Scientist: A tryptophan sits on an exposed strand of our target, a SnoaL-like domain-containing protein from Actinomycetes. How does our 67-residue minibinder engage it?

The target sequence: MPRTPQAVFADHGNRLGTGNLDLISQNYTEDAVLITPEGVLRGRQGVKDGIGRLLADLPDADWQLTPQFAGNVLFLQWTATSATHQATDGVDTFVFRDGLISAQTVRYTLTPRTA

The starting binder: MKKLYKSFTFSMSPQKEFREWLKELMKKEGLPPSSPIVQKLKKIFRKKFIKSFLKFFEKEEKEEKEQ

Modelled complex:
């Protein structure tokens, strides 16, 4: 039985914390797409590029996640606060297939941190 | 009978706290990232983190089914 979307997302959260882009990308299908306001990133390399940018924007951030699952789809609201910047309006959608992430959208506004 | 709805916020603060704690331990003890004790600590935390995350969803499901 493939992993549930909940199990995949929990593992995704753990892998994000490692900062290891190779490990992170292995939770995605080889044909996954990561859709951003700047364009579409394809495959596991596209995932590494997009997630790498997110982690560089918000290094060592403190994250709050509000997930809502509907079958194989996750709507995720999030905030993240780093030493210098924050995102208070993060929104992702994840689509899961066969115990992996097959598609993701991500959108956030990066702003200087409010003290 | 069950209640509809609900999303709850899950904090990733414990993961950040573990990273900072481990970094300070490695500095204090002179341990490289490749050391077996560092790798073991990461594995233990990963198991606890994933269990805690899954229990978060399990608790949500039970609350929806109770009256």
């Amino acid at each position: 039985m493939p992993r549930t979307p909940q199990a995949v997302f929990a593992d995704h959260g753990n892998r994000l914390g490692t900062g290891n882009l190779d490990l992170i990308s292995q939770n995605y299908t080889e044909d996954a797409v990561l859709i951003t306001p700047e364009g579409v990133l394809r495959g596991r390399q596209g995932v590494k590029d997009g997630i790498g940018r997110l982690l560089a924007d918000l290094p060592d951030a403190d994250w709050q996640l509000t997930p809502q699952f509907a079958g194989n789809v996750l709507f995720l609201q999030w905030t993240a606060t780093s030493a210098t910047h924050q995102a208070t309006d993060g929104v992702d959608t994840f689509v899961f297939r066969d115990g992996l992430i097959s598609a993701q959208t991500v959108r956030y506004t990066l702003t200087p941190r409010t003290a | 009978m069950k209640k509809l709805y609900k999303s709850f916020t899950f904090s990733m603060s414990p993961q950040k706290e573990f990273r900072e704690w481990l970094k300070e331990l490695m500095k204090k003890e002179g341990l490289p990232p490749s050391s077996p004790i560092v790798q073991k600590l990461k594995k233990i935390f990963r198991k606890k983190f994933i269990k805690s995350f899954l229990k978060f969803f399990e608790k949500e499901e039970k609350e929806e089914k109770e009256q």

Colleague: Binder M12 packs against that tryptophan, W63, and their backbones share a hydrogen bond. The binder's loop follows the same strand, while its second helix lies against a target helix. All the complexes here are models, and every outcome is predicted from them rather than measured.

Scientist: What does F8K/R46E/F53V do?

Colleague: Loop residue F8 only grazes the target. In helix 2, R46 touches target N14, and F53 covers target F9, A10 and L65. Predicted affinity rises sharply, making this the parent, the design that further changes build on. K8 and E46 keep the old contacts, V53 touches only A10, and binder S7, I50 and L54 gain contacts. The smaller valine may let the helix settle closer, but no single change can take the credit.

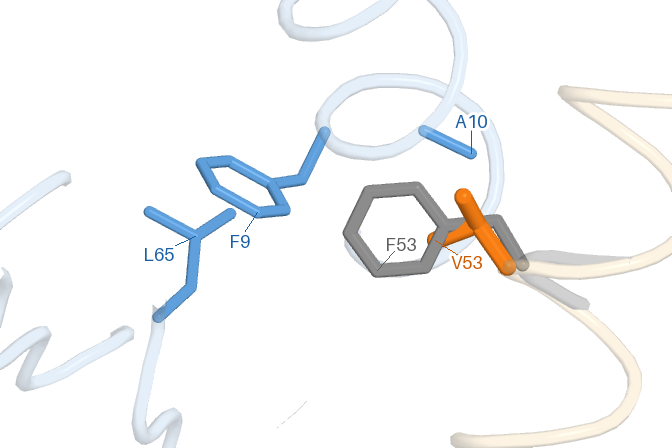
F53V beside target F9, A10 and L65, with the old side chain gray, the new one orange and target residues blue. These views use one predicted model apiece and draw its polar contacts as dashes; the text follows the consensus of the predictions, so the two can differ.

Scientist: And S7F/F10K/F57W?

Colleague: Loop residues S7 and F10 hydrogen-bond to the backbone of target P67 and L65, respectively. F57, in helix 2, meets target Q6, F9, P67 and F69. The design ranks far worse and has no reliable pose, so the cause is unclear.

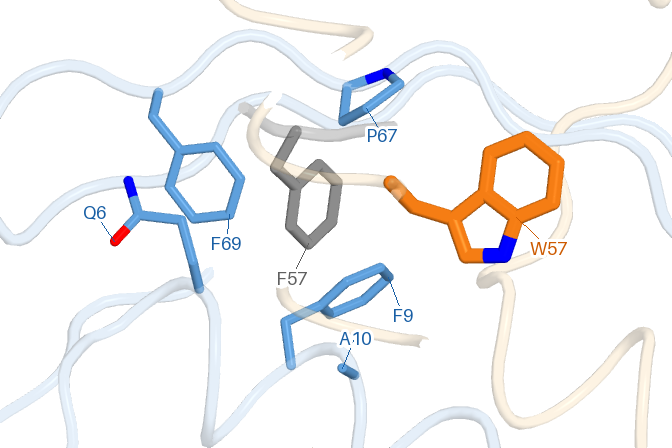
F57W laid onto the parent's pose, near target Q6, F9, P67 and F69.

Scientist: What about S7P alone?

Colleague: Besides its bond to target P67, the serine rests against Q68. The change is predicted to stabilize the complex and is carried forward. Proline contacts target T66 and Q68, binder F10 gains packing against target L65 and P67, and binder K16 forms a salt bridge with target D62. Proline's ring may hold the loop in a suitable shape.

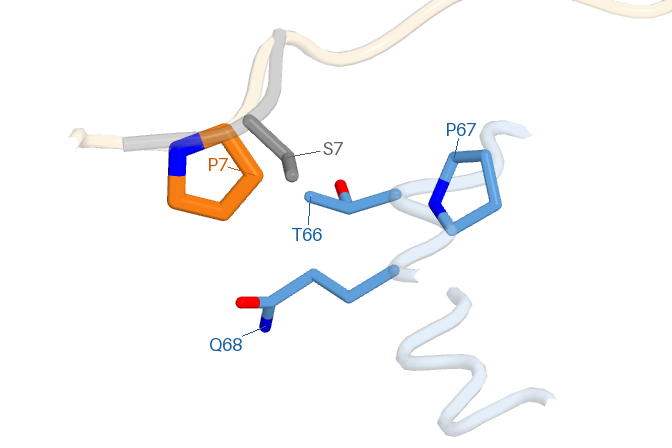
S7P beside target T66, P67 and Q68.

Scientist: How does M12F/E20R/I50L fare?

Colleague: In helix 1, M12 sits among target G13, W63 and L65, while E20 has no lasting contact. I50, in helix 2, touches target A10 and N14. Predicted affinity falls steeply. The binder cannot be placed with confidence, leaving no contacts to interpret.

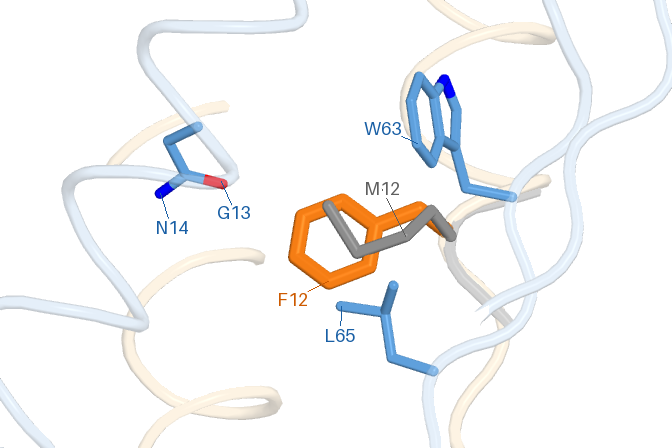
M12F within the triple change, near target G13, N14, W63 and L65.

Scientist: And M12F by itself?

Colleague: This replaces only the methionine lying against target G13, W63 and L65. It is a far poorer predicted binder. Phenylalanine keeps the backbone bond to W63 but stops packing against it, and binder R19 loses its bond to target G17. A rigid ring probably cannot follow a surface that flexible methionine fits.

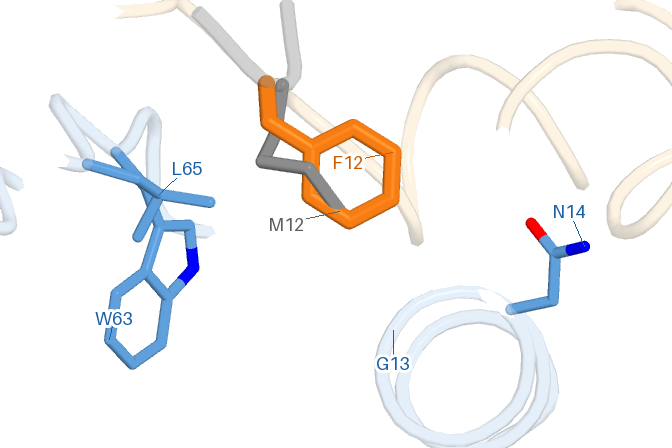
M12F alone, near target G13, N14, W63 and L65.

Scientist: What happens with P7Y/S11W/F57M?

Colleague: P7 rests on target T66 and Q68, loop residue S11 brushes target W63 and Q64, and F57 covers the patch around target F69. The design ranks far worse. Y7 loses target T66, W11 lies against Q64, and M57 loses P67. Lost loop rigidity or added bulk could be responsible, though the effects cannot be separated.

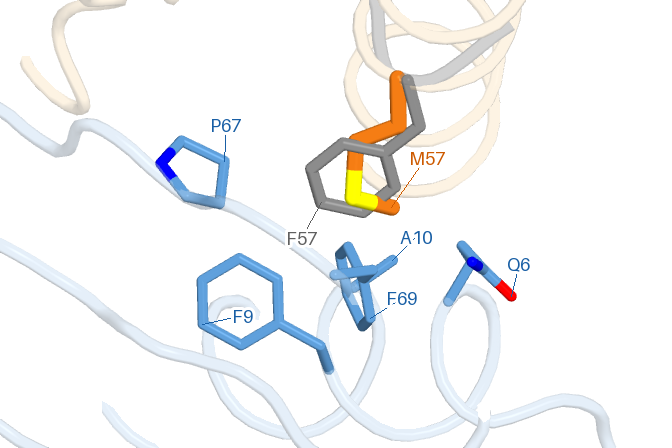
F57M near target Q6, F9, P67 and F69.

Scientist: What about E46Q?

Colleague: E46 lies against target N14. Predicted affinity decreases. Glutamine keeps that contact and has nearly the same shape, which suggests that the negative charge helps, although no salt bridge accounts for it.

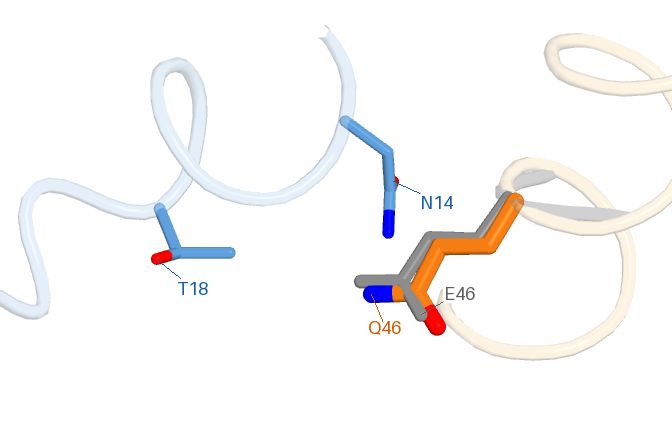
E46Q beside target N14 and T18.

Scientist: And Q15T/K16Y/I50D?

Colleague: In helix 1, Q15 bonds to the backbone of target G13 and N14, while K16 bonds to the backbone of target D60 and pairs with D62. I50 covers target A10 and N14. The combination is predicted to destabilize the complex greatly, and no dependable pose emerges. Shortening a hydrogen-bond donor, removing a salt bridge and putting charge at a packing position could each contribute.

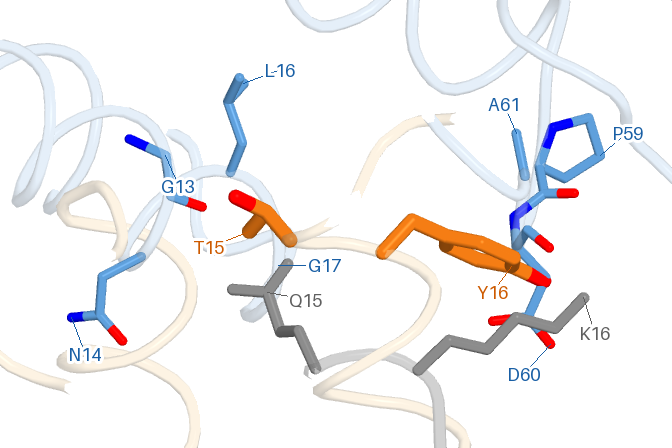
Q15T and K16Y laid onto the parent's pose, near target G13, N14, G17 and D60.

Scientist: How does T9M/Q15T/E46N compare?

Colleague: Loop residue T9 touches target Q64 and hydrogen-bonds to T66, while Q15 and E46 meet the target helix around N14. Predicted affinity falls a long way, with the binder's placement uncertain. Methionine lacks threonine's hydroxyl and the other replacements are shorter, so polar contacts may be lost.

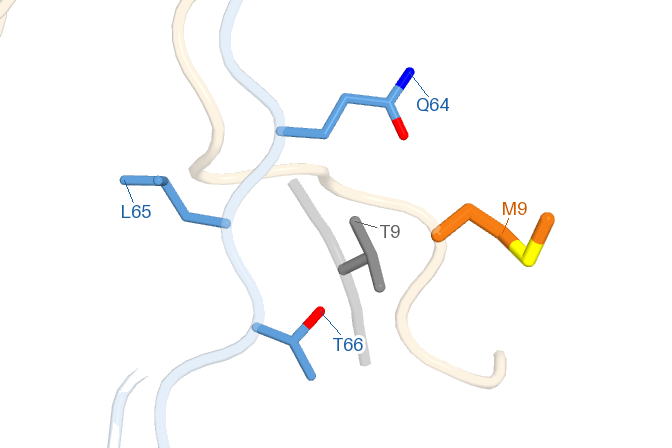
T9M laid onto the parent's pose, beside target Q64, L65 and T66.

Scientist: What does K8Q do?

Colleague: K8 only skims target L65, T66 and P67. The design ranks worse. Glutamine skims the same residues, so direct contacts don't explain it. The positive charge may matter at longer range.

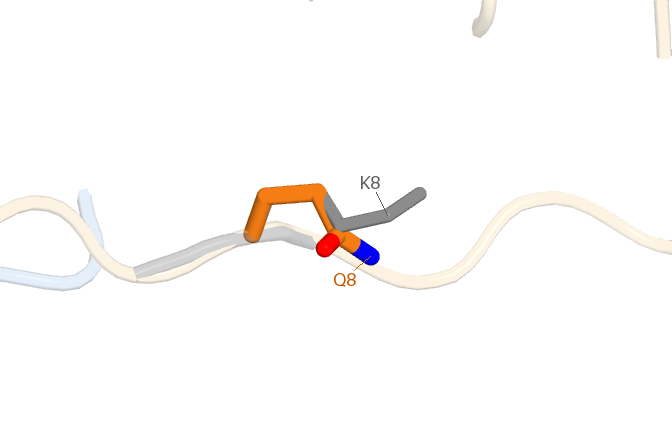
K8Q, with no target residue close enough to draw.

Scientist: And I50L on its own?

Colleague: I50 spans target A10 and N14. Predicted affinity decreases. Leucine reaches only A10, and binder Q15 loses its bond to N14, though binder S13 and E46 gain hydrogen bonds. Isoleucine, which branches nearer the backbone, seems to fit this helix surface better.

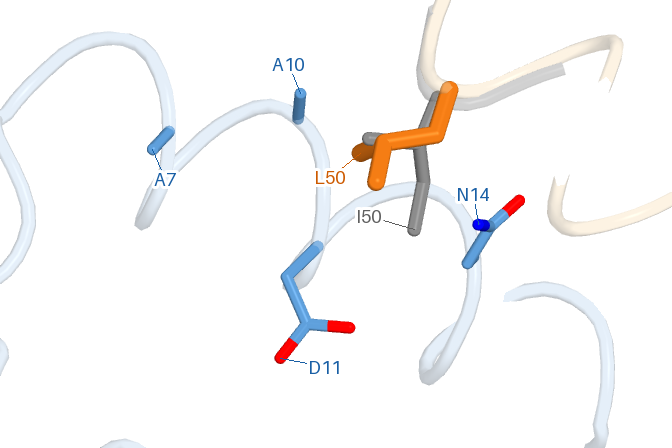
I50L near target A7, A10, D11 and N14.

Scientist: What about F57A?

Colleague: The ring contacts target Q6, F9, P67 and F69. Predicted affinity is essentially unchanged, and the parent stays. Alanine loses P67, but binder V53, L54 and E58 gain contacts with the target helix, perhaps compensating for the missing ring.

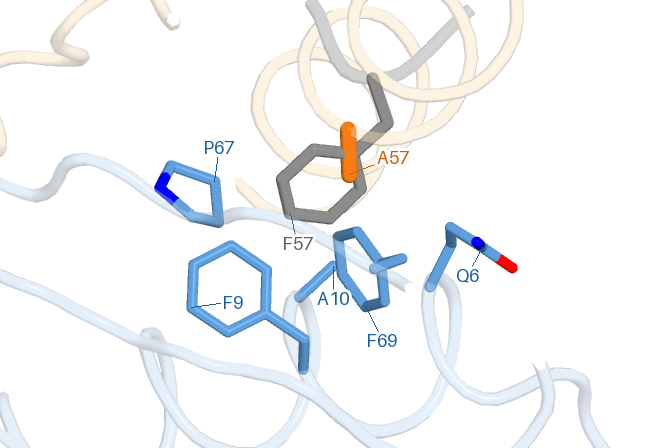
F57A near target Q6, F9, P67 and F69.

Scientist: And F57L?

Colleague: It replaces the same ring on the same patch. This is a better predicted binder and becomes the parent. Leucine retains target Q6, P67 and F69, while binder V53 picks up target F9, binder F49 reaches G13 and binder S13 bonds to D62. Binder F10's packing and K16's salt bridge are lost. Leucine may be small enough to let neighbors approach while still reaching P67, which alanine misses.

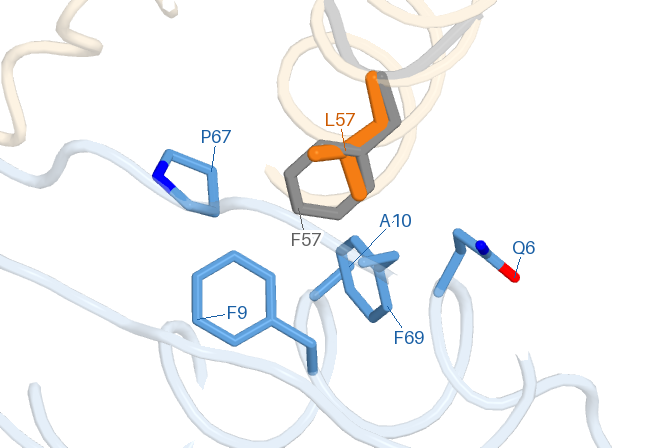
F57L near target Q6, F9, P67 and F69.

Scientist: How does K8Y fare?

Colleague: K8 still makes only glancing contact with target L65, T66 and P67. Predicted affinity falls. Tyrosine adds no packing, and binder S13 loses its bond to target D62. As with glutamine, losing the charge is a plausible cause.

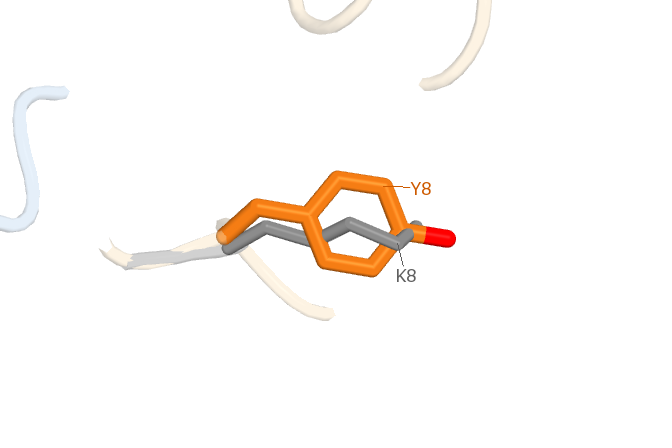
K8Y, with no target residue near enough to show.

Scientist: What happens with F49Y?

Colleague: F49, in helix 2, lies over target G13 and N14. The design ranks about level with the parent and is not kept. Tyrosine holds N14 but loses G13, while binder F10 gains packing against target F9, L65 and P67. The gains and losses may cancel.

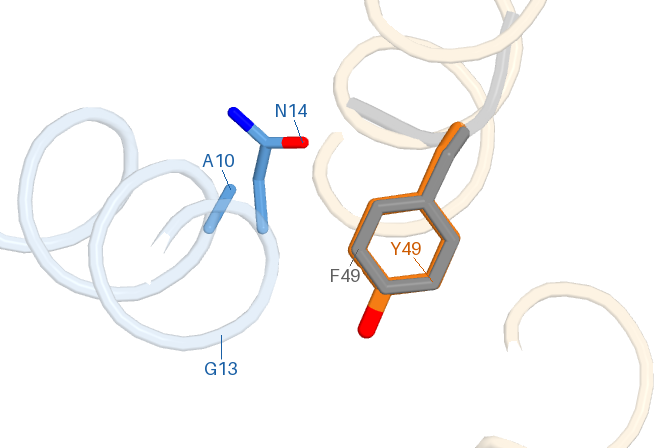
F49Y beside target A10, G13 and N14.

Scientist: And S11M?

Colleague: In this parent, S11 lightly brushes target D62 and W63. The change is predicted to destabilize the complex severely. The binder shifts, methionine finds no stable contact, and binder S13 and F49 lose target D62 and G13, respectively. This spot just before helix 1 may need a small side chain.

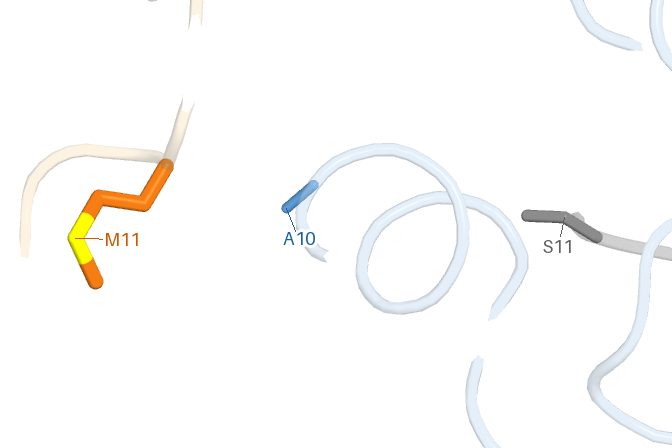
S11M with the old binder laid onto the new pose, showing target A10.

Scientist: Which design ranks best overall?

Colleague: The one carrying S7P/F8K/R46E/F53V/F57L, which ranks far better than the start and has a confidently predicted interface.

Its sequence: MKKLYKPKTFSMSPQKEFREWLKELMKKEGLPPSSPIVQKLKKIFEKKFIKSVLKFLEKEEKEEKEQ

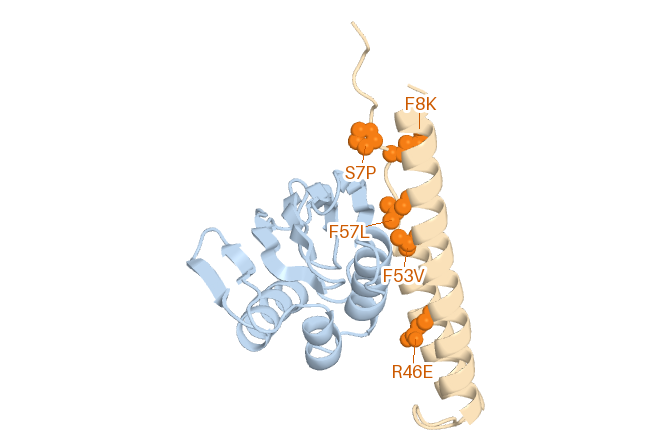
The final complex, with the target pale blue, the binder pale orange and side chains that differ from the start as orange spheres.

Scientist: So what does this target want from a binder?

Colleague: Along the target strand, the predictions favor backbone hydrogen bonds from binder F10 and M12 to target L65 and W63, with flexible methionine packed against the tryptophan. They favor proline at binder position 7, lysine at 8 and a small serine at 11. Binder T9, S13, Q15, K16 and R19 supply further hydrogen bonds, though none is tested alone.

In binder helix 2, they favor glutamate at 46 and isoleucine at 50 against target N14, with either phenylalanine or tyrosine at 49. Modest aliphatic side chains at 53, 54 and 57 cover target Q6, F9, A10, P67 and F69, with leucine at 57 the best supported. The changes to avoid are phenylalanine at 12, bulk at 11, leucine at 50, and loss of the charge at 8 or 46.